Engineer: The target is a GAF domain-containing protein from Paenibacillus: MSDKIDYVLELNQIRETLGYDFLSLALAYDGVLRWRYASGNINEGYKRIVLHSGRGIAEVFRTGRSILIPSFDEYLQPGELFNYPISRMENLKSIGVVPVWNDLRVAGVLLGGFRGKERVTPEMLYALEQVSNKGIGEFNGKNLV
The starting antibody Fv, numbered sequentially along each chain, is: VH: EVQLVESGGGLVQPKGSLKLSCAASGFTFSSYSMNWVRQAPGKGLEWVARIPNYIYEIVTYYADSVKDRFTISRDDSQSMLYLQMNNLKTEDTAMYYCVRERDYYWGQGTSVTVSS VL: DIQMTQSPASLSASVGETVTITCRASGNILGDLAWFQQKQGKSPQLLVYNANSLADGVPSRFSGSGSGTQYSLKINSLQPEDFGSYYCQHYYTPRPTFGGGTKLEIK

This is the structural model for those sequences.
Amino acid sequence: MSDKIDYVLELNQIRETLGYDFLSLALAYDGVLRWRYASGNINEGYKRIVLHSGRGIAEVFRTGRSILIPSFDEYLQPGELFNYPISRMENLKSIGVVPVWNDLRVAGVLLGGFRGKERVTPEMLYALEQVSNKGIGEFNGKNLV
Amino acid sequence: EVQLVESGGGLVQPKGSLKLSCAASGFTFSSYSMNWVRQAPGKGLEWVARIPNYIYEIVTYYADSVKDRFTISRDDSQSMLYLQMNNLKTEDTAMYYCVRERDYYWGQGTSVTVSS
Amino acid sequence: DIQMTQSPASLSASVGETVTITCRASGNILGDLAWFQQKQGKSPQLLVYNANSLADGVPSRFSGSGSGTQYSLKINSLQPEDFGSYYCQHYYTPRPTFGGGTKLEIK
């Protein structure tokens, strides 16, 4: 029995199964939400990003609502791109972002994305939601049901 | 106390229209995906439509039997779920339930009868 | 779409007996399955979610099992209040369809 969680291994499996180019998990410690683990990342720069409270990706953490952006160019105004610094750092053109649940509380966020012409579809986002709802690493997932 | 209260049902002629409403209270409505489920008299449950709780892009889903005739929508500021039903057929006769996703909290239903 | 085939369509059993209701999915649903109980004249109520997790307040005589395409609801030691209809539902896709239902009569 392993009591150690290998988040990167788990994210690699999720990314491969769901077909994303990039996957990253952000977790809140001491009230600060940071990107902690990734799969398919260009480098380790994503770890330096602190998620801005109340806007963009941080809104997923605050509200438990998911984000679907099939194309940044088509769906966001230029001023809104500031809310998605991880997309600039990882060259993402499309993202899906879902809450990570633990015991009815949002403990973090899970992001998946594409760099090329492929877009996150509603079905891919739904699958990402279901993975998160069942639990990731040490987090139980959603136990609302 | 979580409550889901459906309304807007009634008797309507074939090819007519109705709009069902579901008033939600006792929880943060915008945090939940919502569904409509129906049950014809003496029959089983049939999923009708789904609307997610997304922030930006909202993609709705429909059973094949109602696609292009029914439209699910939500107003998060008023905590309301809607089902616009157009070109109604006799086979749409059913009790219609508003359902909160993931813990499957059900309303009491509103009855729709489509008859000449 | 994933289709749910539920069996049996109806079932009669005596108080104290153990019964099993099954659902077969047309494709792998990875345990994304719920069971509902509907008593006559009432809205459905959740019994089991994620295939084998009991909803709050559900008696332990109810249990769910299964994986892949095959799922079961087991009711041990039937009680008179267990009379009613039972439905499975998948939520593996955003089109969460129901099985055809099982009417359980206590005799």
How does it sit?

Analyst: Structures and outcomes here are computed, with each verdict resting on a predicted interface rather than an experiment. Heavy CDR-H2 lies along target R65 to L68, where heavy I55 pairs backbones with S66. Heavy R102 and D103 reach target K142 and L144. Light CDR-L3 meets the target helix at Y126 and Q130, and light D32 forms a salt bridge with K134. Each mutant is compared with the template, the best design so far.

Engineer: What does light Y49N+P94S do?

Analyst: Predicted binding is reduced. Framework Y49 grazes target N143, whereas asparagine finds no steady partner. Serine keeps proline's contact with target Y126, but heavy D103 leaves target L144 and heavy Y54 stops packing against target E129.

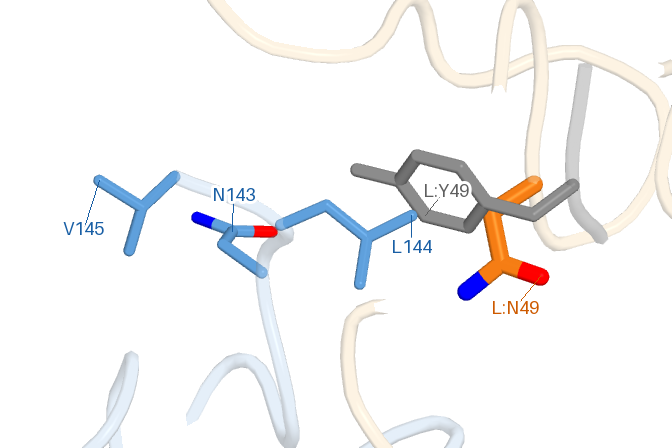
Light Y49N beside target N143, L144 and V145, with the old side chain gray, the new orange and target residues blue. In every panel, a dashed line is a polar contact in that particular model; a bond that most other predictions lack is treated as absent in the text.

Engineer: And heavy R102W with light D32N?

Analyst: Predicted affinity falls sharply, and the mutant has no reliable pose. Heavy R102 in CDR-H3 normally rests against target N133 and K142, while light D32 pairs with target K134. Both charges disappear together, so neither can be singled out.

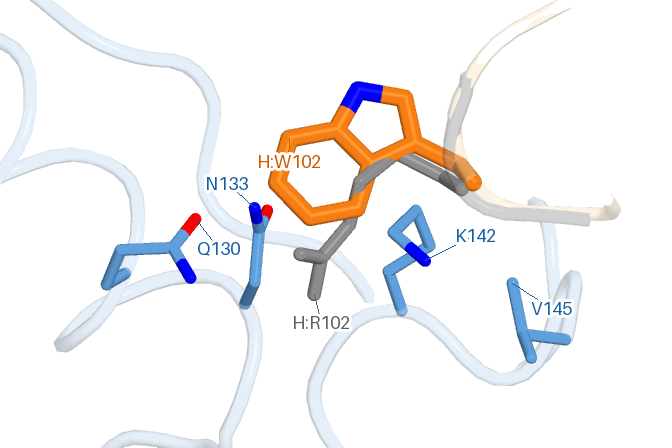
Heavy R102W overlaid on the template's pose near target N133 and K142.

Engineer: Heavy S30R with light Y92F?

Analyst: Predicted binding is improved, making this the template. In CDR-H1, arginine packs against target R65, which serine only brushes, despite their like charges. Light 92 skims target Y126 with either ring. Elsewhere, light D56 gains a salt bridge to target K142, while heavy Y54 loses target E129.

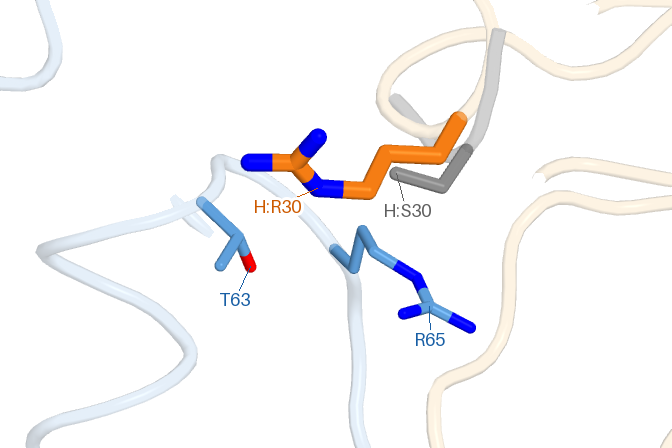
Heavy S30R beside target T63 and R65.

Engineer: What about light L30K+D32Y?

Analyst: Computed binding goes down steeply, leaving no trustworthy pose. In the template, these CDR-L1 residues hold target K134, L30 by its backbone and D32 by charge. Removing an acid while adding a lysine near K134 may be unfavorable.

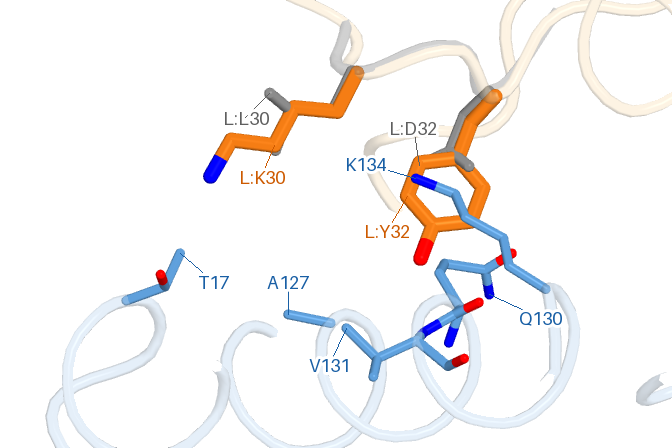
Light L30K+D32Y overlaid on the template's pose near target Q130 and K134.

Engineer: Heavy E57I+D103G?

Analyst: Predicted binding is unchanged, so the template stays. Isoleucine packs against target L68, which glutamate only skims, but glycine gives up aspartate's packing on target L144. Heavy R102 shifts from target N133 toward W101 and L144. Gains and losses may cancel.

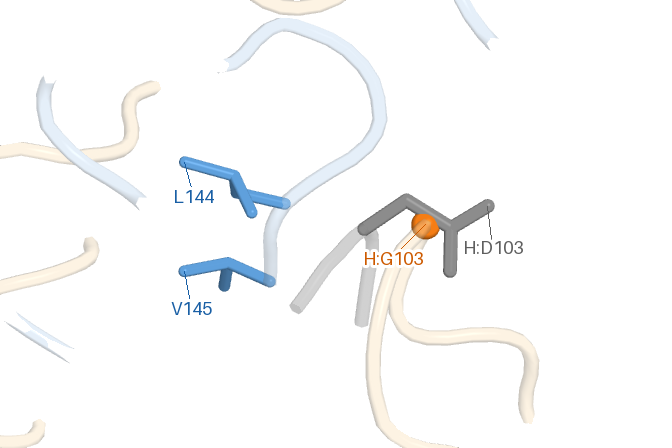
Heavy D103G beside target L144 and V145.

Engineer: Heavy R100V with light D32H?

Analyst: It underperforms in silico. Valine loses arginine's faint contact with target V145. Histidine lies against target Q130 instead of bridging to K134, and the salt bridge from light D56 to target K142 also goes.

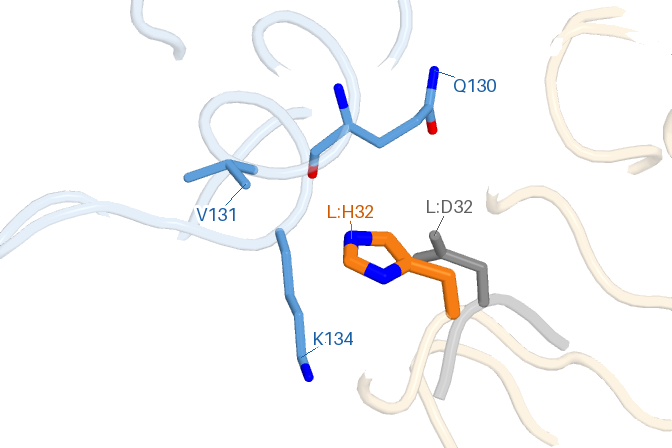
Light D32H beside target Q130, V131 and K134.

Engineer: Heavy D103E with light N50S+Y91W?

Analyst: Predicted affinity falls. The longer glutamate reaches target N143 as well as L144, and tryptophan keeps the backbone hydrogen bond to target Y126. However, serine drops asparagine's contact with target K134, and light D56 loses target K142, which may outweigh the added reach.

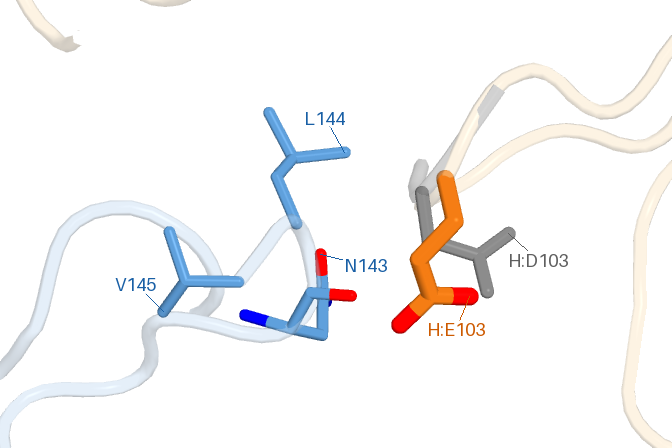
Heavy D103E beside target N143, L144 and V145.

Engineer: Heavy R30E with light D56S?

Analyst: The pair is predicted to be tolerated, with no change of template. Glutamate packs against target R65 without the like-charge repulsion, while serine in CDR-L2 forfeits the salt bridge to target K142. Either these offset each other or neither charge matters much.

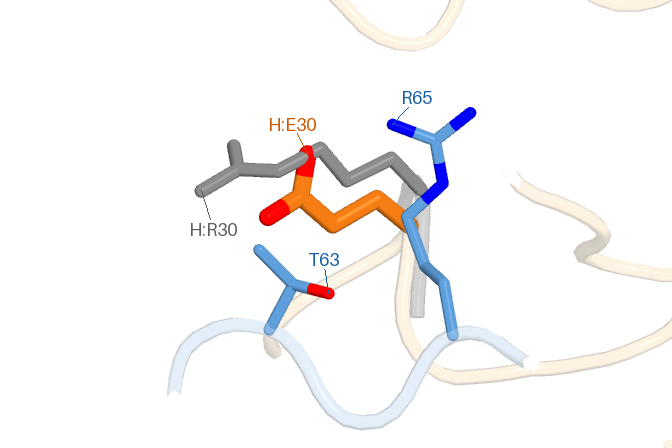
Heavy R30E beside target T63 and R65.

Engineer: Heavy D103L with light F92Y?

Analyst: This is predicted to be severely damaging, with no dependable pose. Leucine might seem a good partner for target L144, which aspartate contacts, and tyrosine merely restores the starting residue near target Y126. That casts suspicion on leucine, but the contacts offer no explanation.

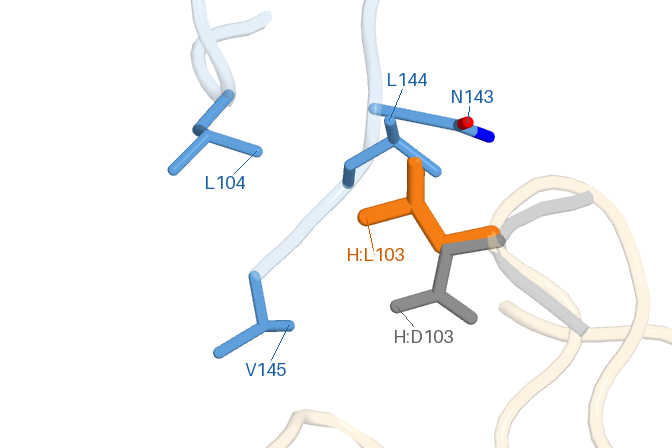
Heavy D103L overlaid on the template's pose near target L144 and V145.

Engineer: Heavy E57D with light Y91G?

Analyst: Computed binding goes down. The shorter aspartate still grazes target Y75 but no longer L68 or P70. Glycine retains the backbone bond to target Y126, though losing the ring may loosen CDR-L3. Heavy N53 also loses its backbone bond to target R65.

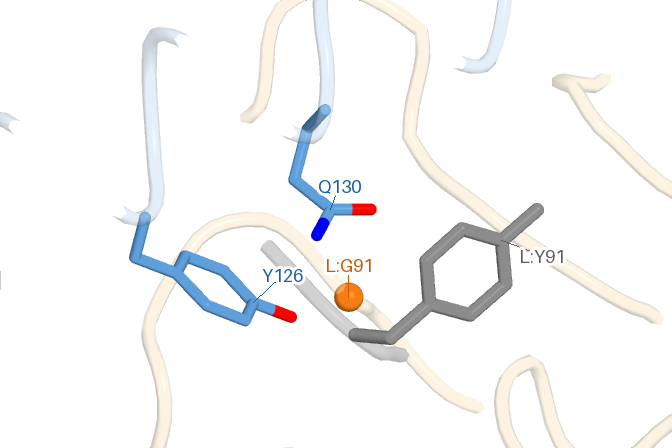
Light Y91G beside target Y126 and Q130.

Engineer: Heavy I55N with light D32W+F92R?

Analyst: Predicted binding is reduced. Asparagine hydrogen-bonds to target R65 but abandons isoleucine's packing on E59 and I67 and its backbone pairing with S66, plausibly a costly exchange. Tryptophan trades the target K134 salt bridge for packing on A127, Q130 and V131. Arginine, like phenylalanine, hardly reaches target Y126.

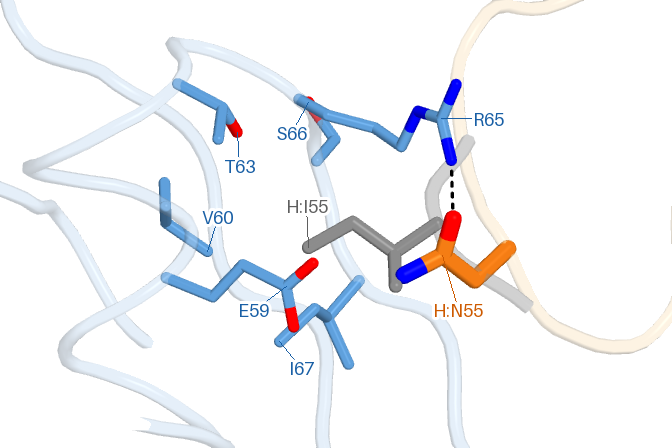
Heavy I55N beside target E59, R65, S66 and I67.

Engineer: Heavy R30S with light D32Y?

Analyst: Predicted affinity holds level, and the template stands. Serine largely withdraws from target R65, and tyrosine replaces the salt bridge with packing against target Q130 and K134. So that bridge is dispensable here, and the earlier failure with D32Y depends on its context.

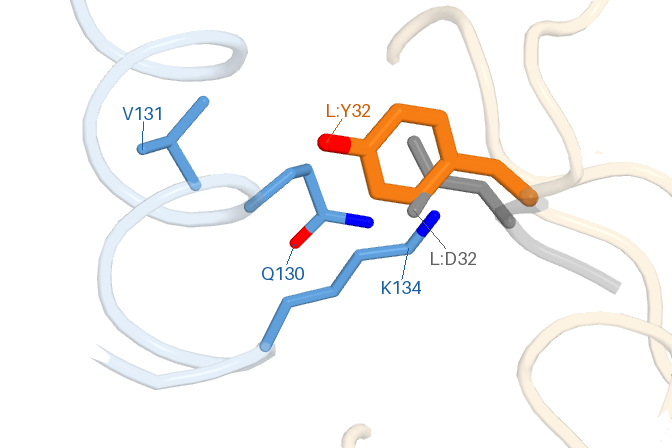
Light D32Y beside target Q130, V131 and K134.

Engineer: Heavy P52S+E57I with light L30K?

Analyst: It outperforms in silico and becomes the template. Isoleucine packs against target P70 and Y75, a largely nonpolar patch that probably suits it better than glutamate. Heavy 52 makes no steady contact either way, and lysine preserves the backbone bond to target K134. Heavy Y54 regains target E129. Since E57I also appears in a neutral mutant, it cannot take sole credit.

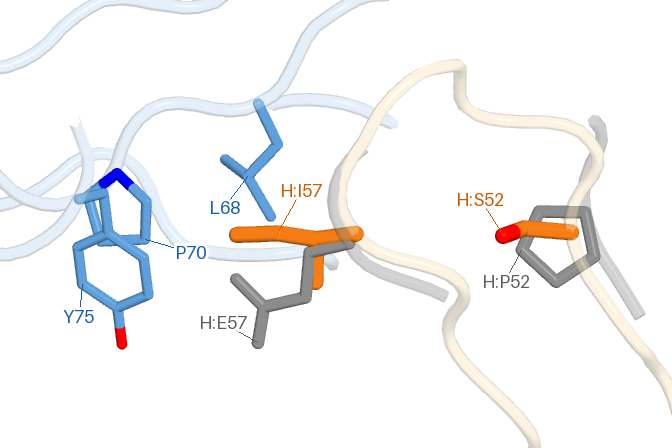
Heavy P52S+E57I beside target L68, P70 and Y75.

Engineer: Heavy Y104F with light T93L?

Analyst: Predicted binding is unchanged, and neither is kept. Phenylalanine loses a marginal contact with target L144. Leucine only skims target Y126, losing threonine's backbone bond, which therefore seems expendable.

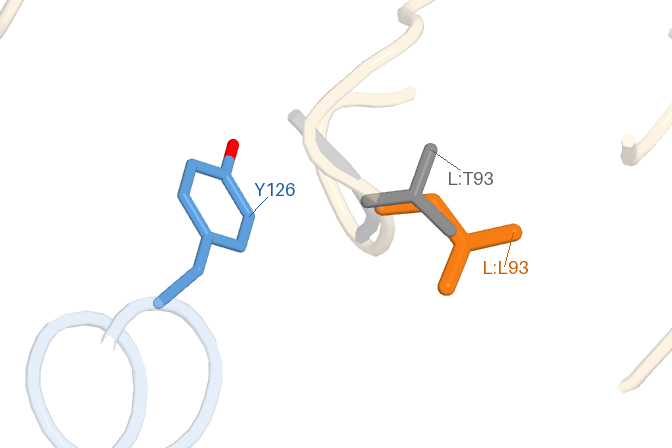
Light T93L beside target Y126.

Engineer: Heavy Y54R+Y104M+Y105F?

Analyst: Predicted affinity falls a long way. Arginine keeps tyrosine's contacts with target R65, S66 and L125, turns the E129 hydrogen bond into a salt bridge and bonds to P122's backbone. Neither CDR-H3 replacement holds the target steadily. The contacts don't account for the drop, though losing the ring's packing on target E129 may contribute.

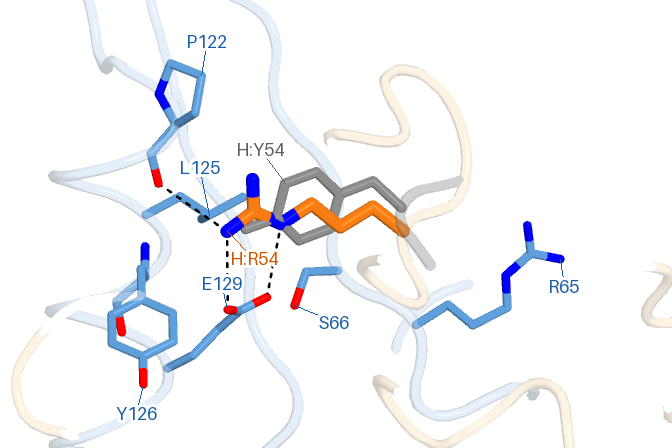
Heavy Y54R beside target S66, P122, L125 and E129.

Engineer: Heavy R30K+D103G?

Analyst: The pair is predicted to be advantageous and becomes the template. Lysine remains near target R65's like charge but lacks arginine's backbone bond to it. Aspartate has no steady contact in the preceding template, and glycine just brushes target L144 and V145. Glycine might let CDR-H3 settle, but the contacts leave the gain unexplained.

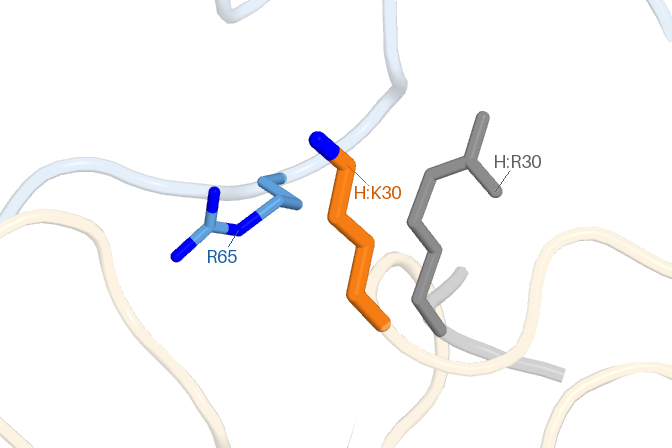
Heavy R30K beside target R65.

Engineer: Heavy S31N+G103R+Y105L?

Analyst: Computed binding stays about the same, so the template remains. Asparagine exchanges serine's hydrogen bond to target T63's backbone for packing on T63 and R65. Arginine only grazes target L104, L144 and V145, and leucine loses tyrosine's slight contact with V145. Small size is thus not essential at heavy 103.

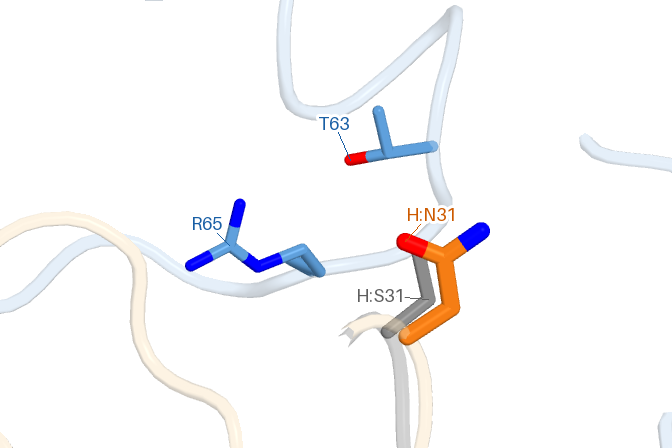
Heavy S31N beside target T63 and R65.

Engineer: Which design comes out best?

Analyst: It carries heavy S30K+P52S+E57I+D103G and light L30K+Y92F. Its predicted binding is greatly improved over the start, with a confidently modelled interface: VH: EVQLVESGGGLVQPKGSLKLSCAASGFTFKSYSMNWVRQAPGKGLEWVARISNYIYIIVTYYADSVKDRFTISRDDSQSMLYLQMNNLKTEDTAMYYCVRERGYYWGQGTSVTVSS VL: DIQMTQSPASLSASVGETVTITCRASGNIKGDLAWFQQKQGKSPQLLVYNANSLADGVPSRFSGSGSGTQYSLKINSLQPEDFGSYYCQHYFTPRPTFGGGTKLEIK

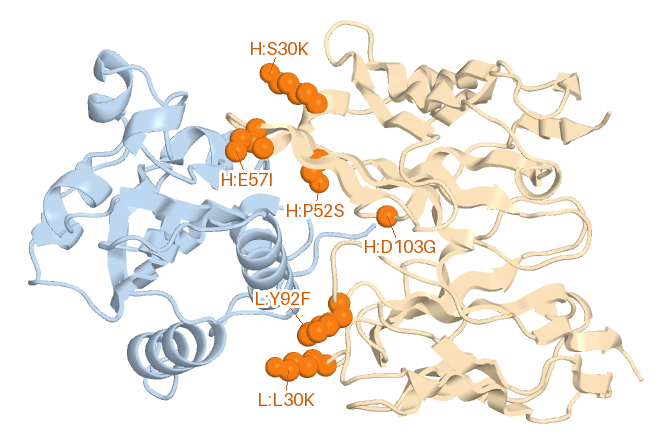
The final complex, with the target pale blue, the binder pale orange and side chains differing from the start as orange spheres.

Engineer: What does this target want from a binder?

Analyst: The predictions favor a largely hydrophobic CDR-H2 along target S66 to P70. That means isoleucine at heavy 55 against target I67, tyrosine at heavy 56 against I69, L76 and Y84, and isoleucine at heavy 57 against L68, P70 and Y75. Heavy Y54 adds a ring against target L125 and a hydroxyl for E129.

Around target Y126, they favor keeping heavy R50 and light Y91 and P94. Target K134 accepts aspartate at light 32, or tyrosine in some contexts. Near the target's C-terminus, the best design has heavy R102 on W101 and N143, glycine at heavy 103, light Y49 on L144 and a light D56 salt bridge to K142. Heavy 30 accepts either charge.

The combinations to avoid most are those above containing heavy Y54R, R102W or D103L, and light L30K paired with D32Y. Heavy I55N and light Y91G also warrant caution. Every mutant combines replacements, so these preferences for individual positions remain inferences.